A nanobody against the DUF1653 domain-containing protein of the Bacillus subtilis group

An arginine stands on a strand at the heart of this site, near two phenylalanines and an aspartate, with glutamates on a neighboring helix and loops. The target is a DUF1653 domain-containing protein from the Bacillus subtilis group, and the binder is a 121-residue nanobody. All structures and binding effects here are computed, and none is measured.

Target sequence: MAVKELTQYKHYKGDKYTLLTIALPIESMPENVAFARSYAFHTELEEEIDIFNVDNVVYTEKDEFLVIYKRDNSPTIYARPVDMFFGNTNYGGKRFVEVTDDPE

Starting nanobody: EVQLVESGGGTVQPGGSLRLSCEVSGTSISTLYTGWDRQAPGKQRELVATILRNGSTQYADSVKGRFAISRDKDKNTVYLEMNNLKPEDTAVYYCDVFYRDLVTGKYKKSWGQGTQVTVSS

Predicted structure:
């Protein structure tokens, strides 16, 4: 799936979020590189996890792909499994829908 | 199997200094980073300082210029020198290590029990 960073999405409950990046699994992270660390809140584990920034690539401490995103006007950075972010809710609608309001 | 022991916390007046220590014990590991976090009552856990395997350091903006992280490889110990302490630095400080277990090949994180730092006027 091709994903545009900094794209806005609307959660099915109404709030808007900005997708920042897709974080790669820890096992794919190069060894012996400089990195910056920060935290994201893992929505399914309900805990803070490390994410590692190596140049323009983000890795997570978990062995899974995670969407890294934030809600507007909130400092909290979230991490959610990719298949859940782009998947359906229990009643069949998309959990997040890309916001493409005014194409011109 | 990796154990961390923090020490050096205490109570100081604003402007004071403290040095925290974190001794990391364990065998057959390859450390990616050792770092310090803090958590004040009612607040989210906050990254403070990190030292990478290659010796590079990273600091939260709120502590840059006041805190310094360093490592003594012979003692397997990481230090956090805290200078010009402010009341907002009051928190429990946790040491953490992120490493690869060389026996299993898996990445793991371990935390210390925390050490209290109190800055009060």
């Amino acid at each position: 799936m091709a994903v545009k960073e900094l794209t806005q999405y609307k959660h099915y409950k109404g709030d808007k979020y900005t997708l920042l990046t897709i974080a790669l699994p820890i096992e794919s992270m190069p060894e012996n590189v400089a990195f910056a660390r920060s935290y994201a809140f893992h929505t399914e584990l309900e805990e803070e996890i490390d994410i590692f920034n190596v140049d323009n690539v983000v890795y997570t401490e978990k062995d899974e792909f995670l969407v890294i995103y934030k809600r507007d006007n909130s400092p909290t950075i979230y991490a959610r499994p990719v298949d859940m972010f782009f998947g359906n809710t229990n009643y069949g609608g998309k959990r997040f829908v890309e916001v493409t309001d005014d194409p011109e | 199997e990796v154990q961390l022991v923090e020490s050096g916390g205490g109570t100081v007046q604003p402007g004071g200094s403290l040095r925290l220590s974190c001794e990391v014990s364990g065998t057959s590991i390859s450390t990616l980073y050792t770092g310090w976090d803090r958590q004040a009552p009612g607040k989210q856990r906050e990254l403070v300082a990190t030292i990478l395997r290659n010796g590079s350091t990273q600091y939260a903006d709120s502590v840059k210029g006041r805190f310094a992280i360093s490592r003594d490889k012979d003692k397997n110990t990481v230090y956090l020198e805290m200078n010009n302490l402010k009341p907002e630095d009051t928190a429990v400080y946790y040491c953490d290590v992120f490493y690869r277990d060389l026996v299993t090949g898996k990445y793991k994180k371990s935390w210390g029990q925390g050490t209290q730092v109190t800055v009060s006027s």

Numbering runs sequentially along each chain, without an antibody scheme. Every mutation is in the nanobody and is made on the current lead, initially the starting design.

Mutant 1 changes Tyr33 to Gln in CDR1, and computed binding goes down sharply. The tyrosine lies against the target's Phe35, Arg37, Asp50 and Phe52 and hydrogen-bonds to Arg37 and Asp50. With glutamine, the nanobody cannot be placed reliably. Glutamine can form hydrogen bonds too, so the ring probably matters.

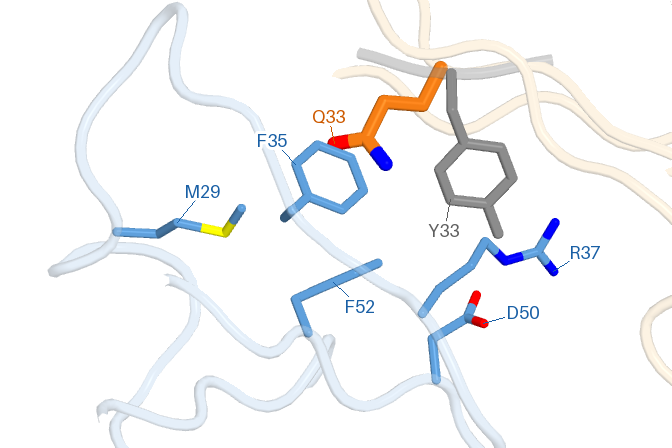
Tyr33 to Gln, overlaid on the earlier pose by the target's Phe35, Arg37, Asp50 and Phe52, with the old side chain gray, the new one orange and target residues blue. These views use one predicted model apiece and draw its polar contacts as dashes; a bond that most other predictions lack is treated as absent in the text.

Mutant 2 combines Leu52 to Trp, Arg53 to Gly and Asn54 to Ser in CDR2 with Phe98 to Tyr in CDR3. The set is expected to hurt badly. In the lead, Leu52 rests on the target's Ala34 and Phe35, Arg53 hydrogen-bonds to its Asn32, and Phe98 meets its Ile26, Phe52 and Glu61. The mutant's pose is uncertain, and no one mutation can be blamed.

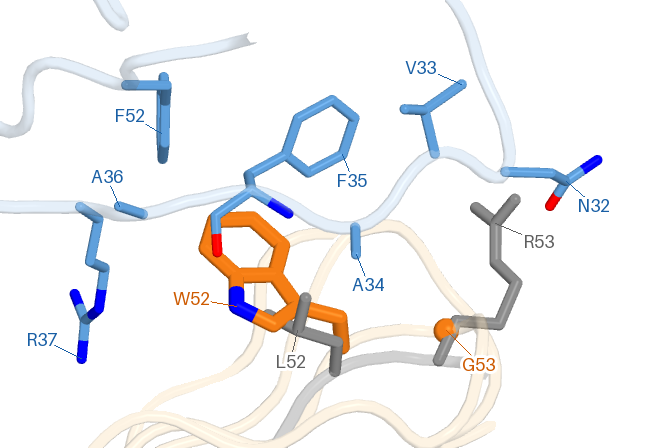
Leu52 to Trp and Arg53 to Gly, near the target's Asn32, Ala34 and Phe35.

Mutant 3 carries Ser30 to Arg, Gln58 to Asn, Val103 to Leu and Lys106 to Thr, and computed binding falls steeply. Of the original four, only CDR2's Gln58 has steady contacts, touching the target's Ala36 and hydrogen-bonding to its Arg37 backbone. The shorter asparagine may not reach, though no dependable pose emerges to check this.

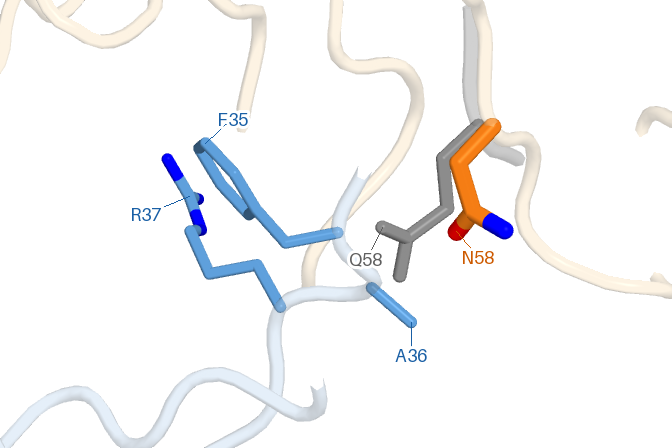
Gln58 to Asn, beside the target's Ala36 and Arg37.

Mutant 4 changes Leu52 to Gln, and computed binding goes up. Glutamine gives up leucine's contact with the target's Ala34 but stays against Phe35 and adds a hydrogen bond to that residue's backbone. An amide plausibly suits this exposed stretch of main chain. This becomes the current lead.

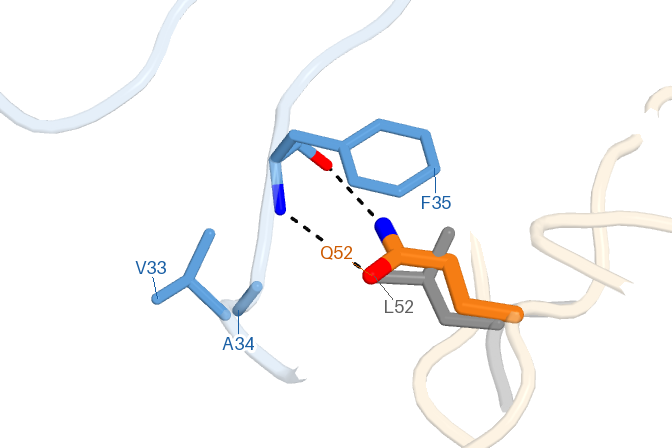
Leu52 to Gln, beside the target's Ala34 and Phe35.

Mutant 5 alters CDR3 with Asp96 to Gln, Phe98 to Asn, Gly105 to Tyr and Tyr107 to Asp. A large loss of binding is predicted, with no trustworthy pose. The lead's Asp96 forms a salt bridge with the target's Arg37, while Phe98 and Tyr107 cover its Ile26. Removing both rings and putting an acid near the target's Glu27 could each contribute.

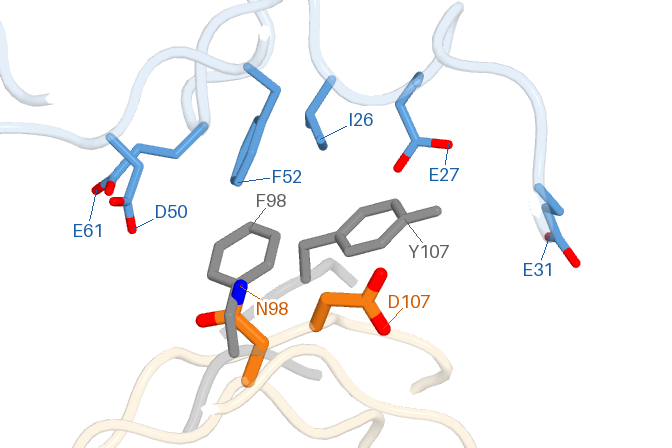
Phe98 to Asn and Tyr107 to Asp, overlaid on the earlier pose near the target's Ile26, Glu27 and Phe52.

Mutant 6 pairs Leu32 to Trp with Lys109 to Asn, and computed binding goes far down. The tryptophan gains contacts with the target's Met29 and Glu31, but lysine's salt bridges to Asp50 and Glu61 give way to a hydrogen bond with Asp50. The nanobody's Arg100 also loses its bridge to the target's Glu31. Weaker charge pairing is a likely cause.

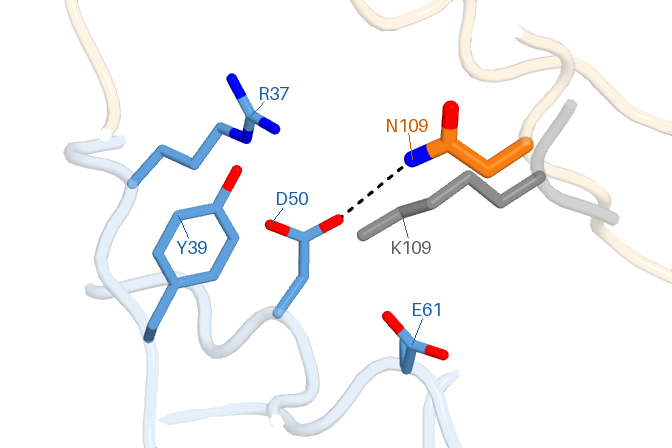
Lys109 to Asn, with the target's Asp50 and Glu61.

Mutant 7 brings Leu32 to Met, Tyr33 to Asp, Arg53 to Asn and Lys109 to His, which together are expected to hurt. Of tyrosine's partners on the target, Asp33 retains only Phe35. Met32 and Asn53 hold no steady contact, and His109 offers a hydrogen bond to the target's Asp50 in place of the salt bridges. The contacts do not explain why this loss is milder than that of Tyr33 to Gln alone.

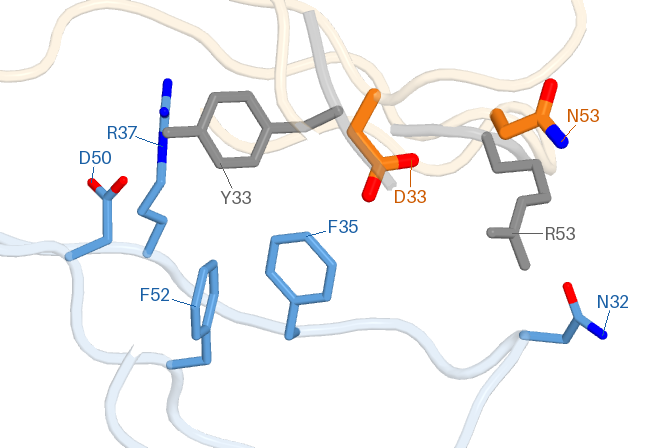
Tyr33 to Asp and Arg53 to Asn, with the target's Asn32, Phe35, Arg37 and Asp50.

Mutant 8 changes Ser30 to Tyr in CDR1, and computed binding holds about level. Serine has no steady partner, whereas tyrosine hydrogen-bonds to the side chain and backbone of the target's Asn32. Such peripheral bonds may do little more than replace bonds to water. The lead stands.

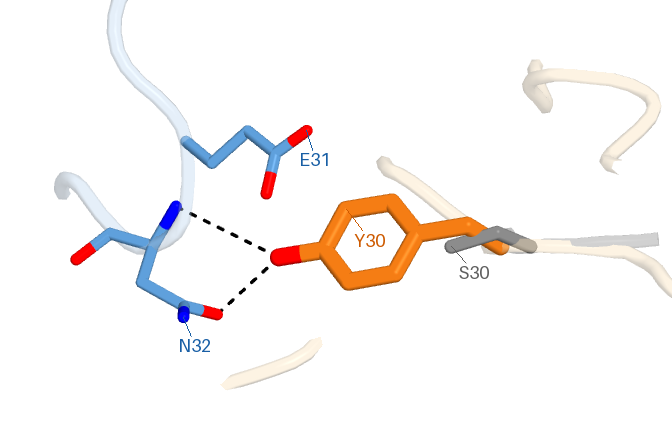
Ser30 to Tyr, near the target's Glu31 and Asn32.

Mutant 9 has Leu32 to Ala, Arg53 to Leu, Asp96 to Leu and Tyr107 to Ile. Computed binding drops heavily. Leu53 cannot hydrogen-bond to the target's Asn32, Leu96 touches its Arg37 without a salt bridge, and Ile107 keeps its Ile26 but loses Glu27. The unchanged Tyr33 also parts from the target's Asp50 and Phe52, suggesting that the disturbance reaches the center.

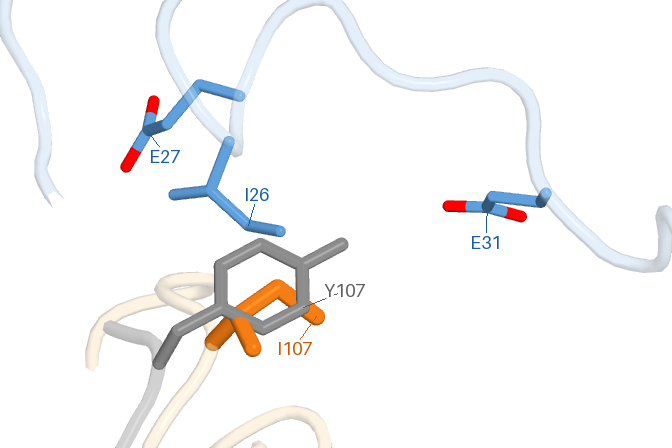
Tyr107 to Ile, with the target's Ile26, Glu27 and Glu31.

Mutant 10 joins Tyr33 to Glu, Gln52 to Met, Arg53 to Ser and Arg100 to Lys, and is expected to hurt severely. No reliable arrangement of the complex appears. Methionine cannot make glutamine's backbone hydrogen bond, and glutamate replaces the ring with a negative charge near the target's Asp50. Either may play a part.

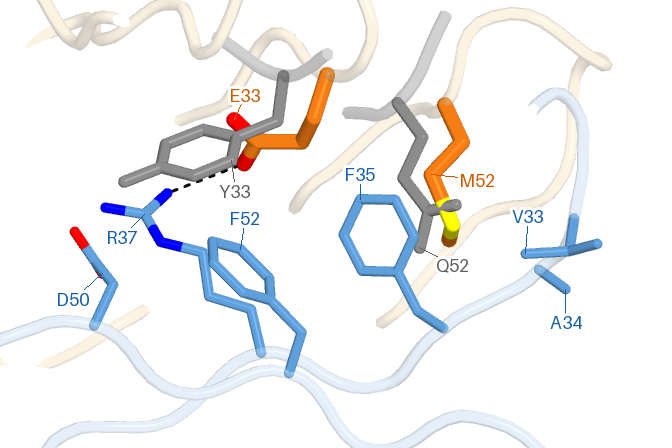
Tyr33 to Glu and Gln52 to Met, near the target's Phe35, Arg37 and Asp50.

Mutant 11 makes Ser28 to Phe, Thr31 to Ile, Leu32 to Ile and Gln52 to Ala, leaving computed binding essentially unchanged. Positions 28 and 31 stay clear of the target. Ala52 loses the backbone bond but still touches the target's Phe35, which Ile32 now meets more fully. The nanobody's Asn54 and Ser56 settle against the target's Asn32 and Ala34, perhaps offsetting the loss. The mutations are not kept.

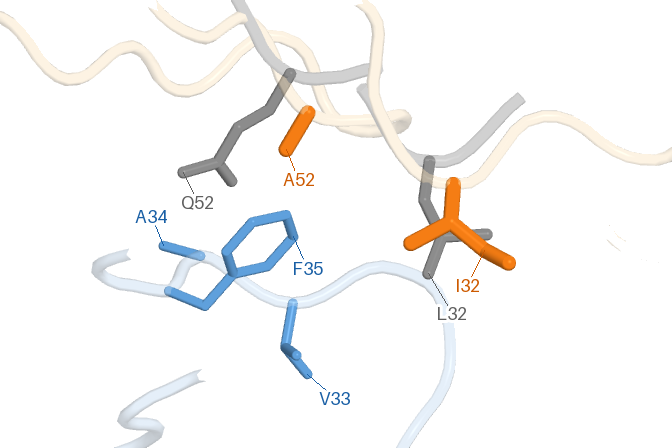
Gln52 to Ala and Leu32 to Ile, by the target's Ala34 and Phe35.

With Arg53 to Gln, Ser56 to Thr, Phe98 to Asp and Lys109 to Arg, mutant 12 sends computed binding far down. Its placement is too uncertain to read contacts. Position 109 stays positive, but aspartate at 98 puts a charge where a ring met the target's Ile26 and Phe52, close to Glu61. That looks like a poor match.

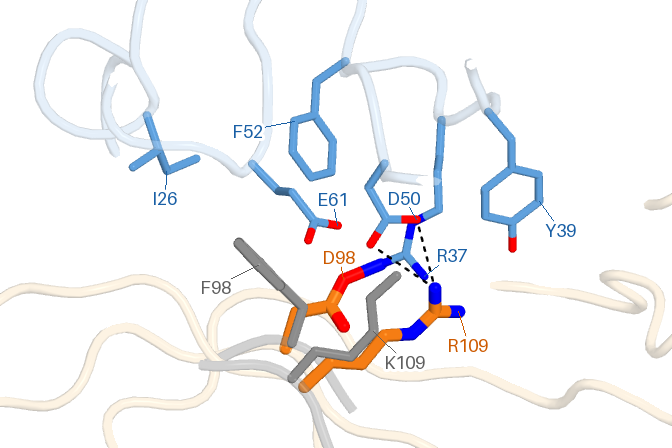
Lys109 to Arg and Phe98 to Asp, with the target's Ile26, Asp50, Phe52 and Glu61.

Mutant 13 changes Tyr33 to Lys, and computed binding goes down sharply, again without a credible pose. Lysine might pair with the target's Asp50, but it would also sit near Arg37. With neutral, acidic and basic replacements all faring worse, the missing ring is the simplest shared explanation.

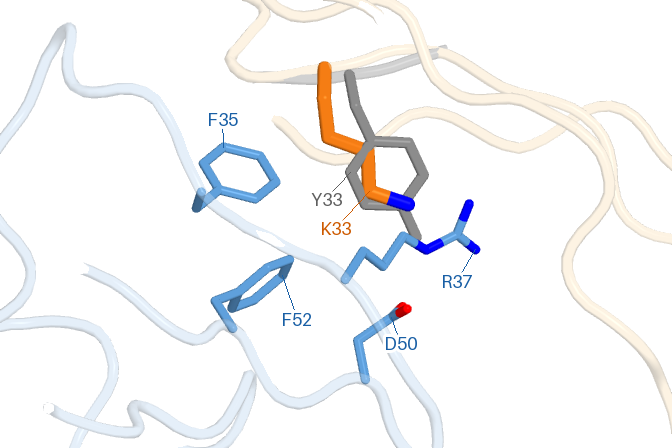
Tyr33 to Lys, among the target's Phe35, Arg37, Asp50 and Phe52.

Mutant 14 combines Leu32 to Tyr, Asn54 to Lys, Phe98 to Gly and Tyr107 to Phe, and computed binding goes down. Glycine gives up all of Phe98's contacts, and Tyr32 only grazes the target. Lys54 reaches the target's Asn32, while Phe107 lies against its Ile26 and Glu61, possibly making up for part of the missing ring.

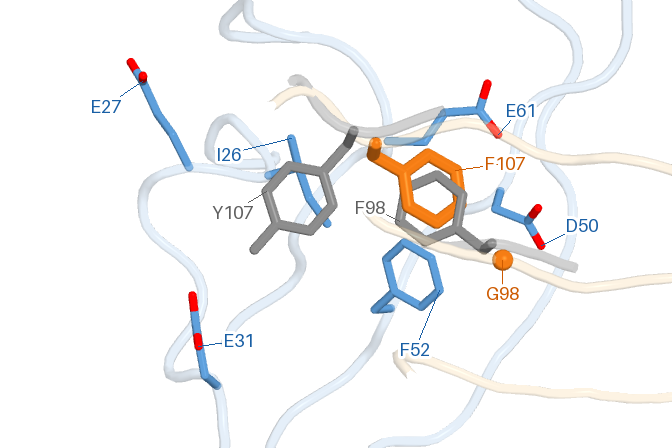
Tyr107 to Phe and Phe98 to Gly, with the target's Ile26, Phe52 and Glu61.

Mutant 15 pairs Gln58 to Trp with Phe98 to Lys and is expected to hurt greatly. Trp58 keeps the target's Ala36 but loses the hydrogen bond to its Arg37 backbone. Lys98 gains a salt bridge and a backbone hydrogen bond with the target's Glu61 while abandoning Ile26 and Phe52. The new polar contacts apparently cannot repay these losses.

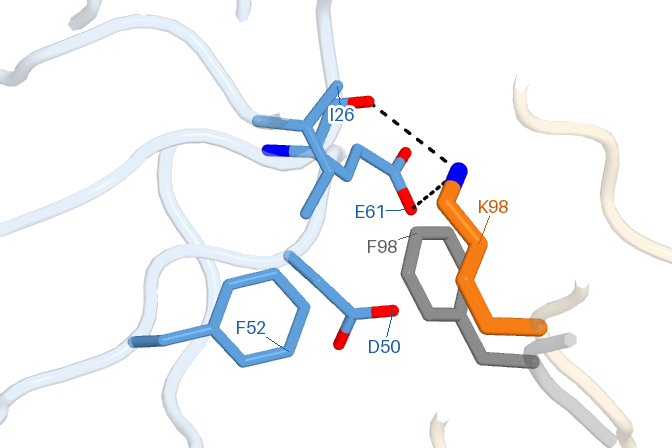
Phe98 to Lys, with the target's Ile26, Phe52 and Glu61.

Mutant 16 pairs Gln52 to Ala with Tyr107 to Trp, and computed binding goes up. Ala52 again touches the target's Phe35 without the backbone bond. Trp107 keeps the target's Ile26 and trades Glu27 for Glu31, while the nanobody's Leu32 closes onto the target's Met29, Glu31 and Phe35. Broader nonpolar contact may outweigh the polar bonds lost, including those from Arg53 to the target's Asn32 and Arg100 to its Glu27. Neither mutation is tested alone, and both enter the current lead.

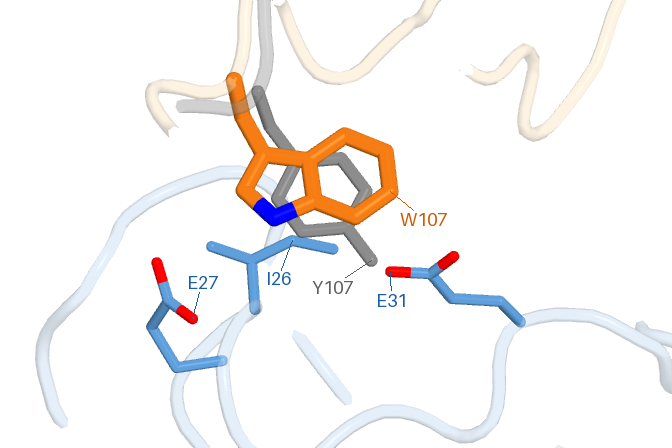
Tyr107 to Trp, with the target's Ile26, Glu27 and Glu31.

Mutant 17 changes Leu32 to Ile, which is expected to hurt. In this lead, leucine reaches the target's Met29, Glu31, Phe35 and Phe52, whereas isoleucine keeps only Glu31 and Phe35. Branching nearer the backbone probably shortens its reach. The same mutation was part of the neutral mutant 11, so its cost may depend on its surroundings.

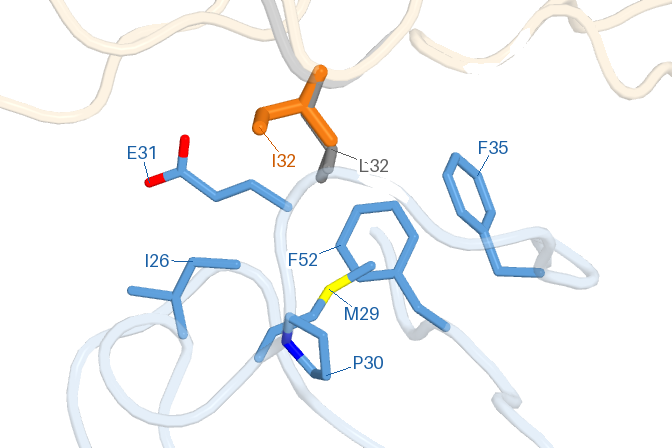
Leu32 to Ile, among the target's Met29, Glu31, Phe35 and Phe52.

Mutant 18 carries Ser30 to Tyr, Thr31 to Ile, Thr50 to Phe and Asp96 to Gly, and computed binding goes up. Tyr30 only brushes the target and Ile31 has no steady partner. In CDR2, Phe50 replaces threonine's hydrogen bond to the target's Arg37 with ring contacts to both Arg37 and Phe35. Gly96 removes a salt bridge to that arginine, but also an acid close to the target's Asp50, and the framework's Asp37 loses its bridge to the arginine too. Aromatic contact and reduced repulsion may explain the gain, though their shares cannot be separated. All four are kept.

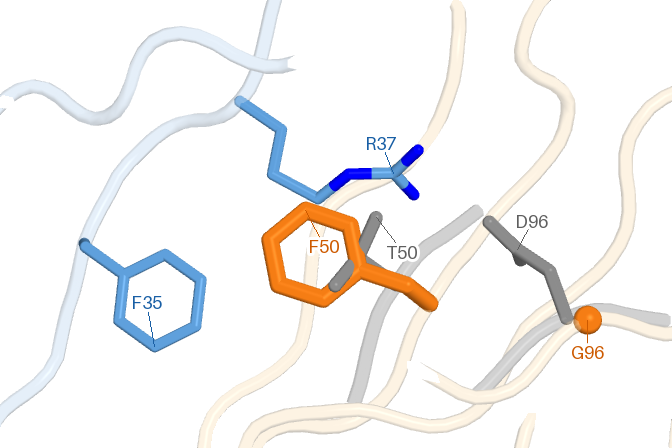
Thr50 to Phe and Asp96 to Gly, with the target's Phe35 and Arg37.

Mutant 18 is the best design overall, with a confidently modelled interface and far better predicted binding than the start. It differs from the start by Tyr30, Ile31, Phe50, Ala52, Gly96 and Trp107.

Final nanobody: EVQLVESGGGTVQPGGSLRLSCEVSGTSIYILYTGWDRQAPGKQRELVAFIARNGSTQYADSVKGRFAISRDKDKNTVYLEMNNLKPEDTAVYYCGVFYRDLVTGKWKKSWGQGTQVTVSS

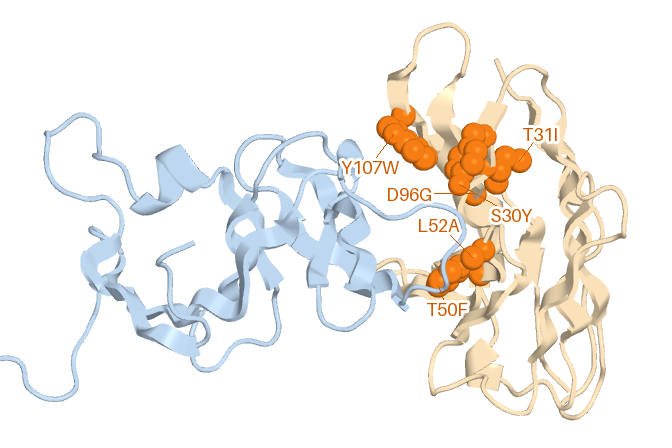
The final complex, with the target pale blue, the nanobody pale orange and side chains that differ from the start as orange spheres.

The predictions favor a nanobody that surrounds the target's Phe35, Arg37 and Phe52 with rings and nonpolar side chains. Tyr33 has the clearest support, supplying a ring and hydrogen bonds to the target's Arg37 and Asp50. Leu32 adds reach toward the target's Met29 and Phe52, Phe50 lies on its Phe35 and Arg37, and a small alanine suffices at binder position 52. Phe98 and Trp107 cover the target's Ile26.

The favored polar contacts run from Lys109 to the target's Asp50 and Glu61, from Gln58 to its Arg37 backbone, and from the framework's Asp37 to its Tyr39. Support for positions 50, 58, 98, 107 and 109 comes only from combined mutations. The predictions argue against removing the ring at 33 or 98, neutralizing 109, or swapping leucine for isoleucine at 32. They do not require a salt bridge to the target's Arg37, and extra hydrogen bonds to its Asn32 bring no clear gain.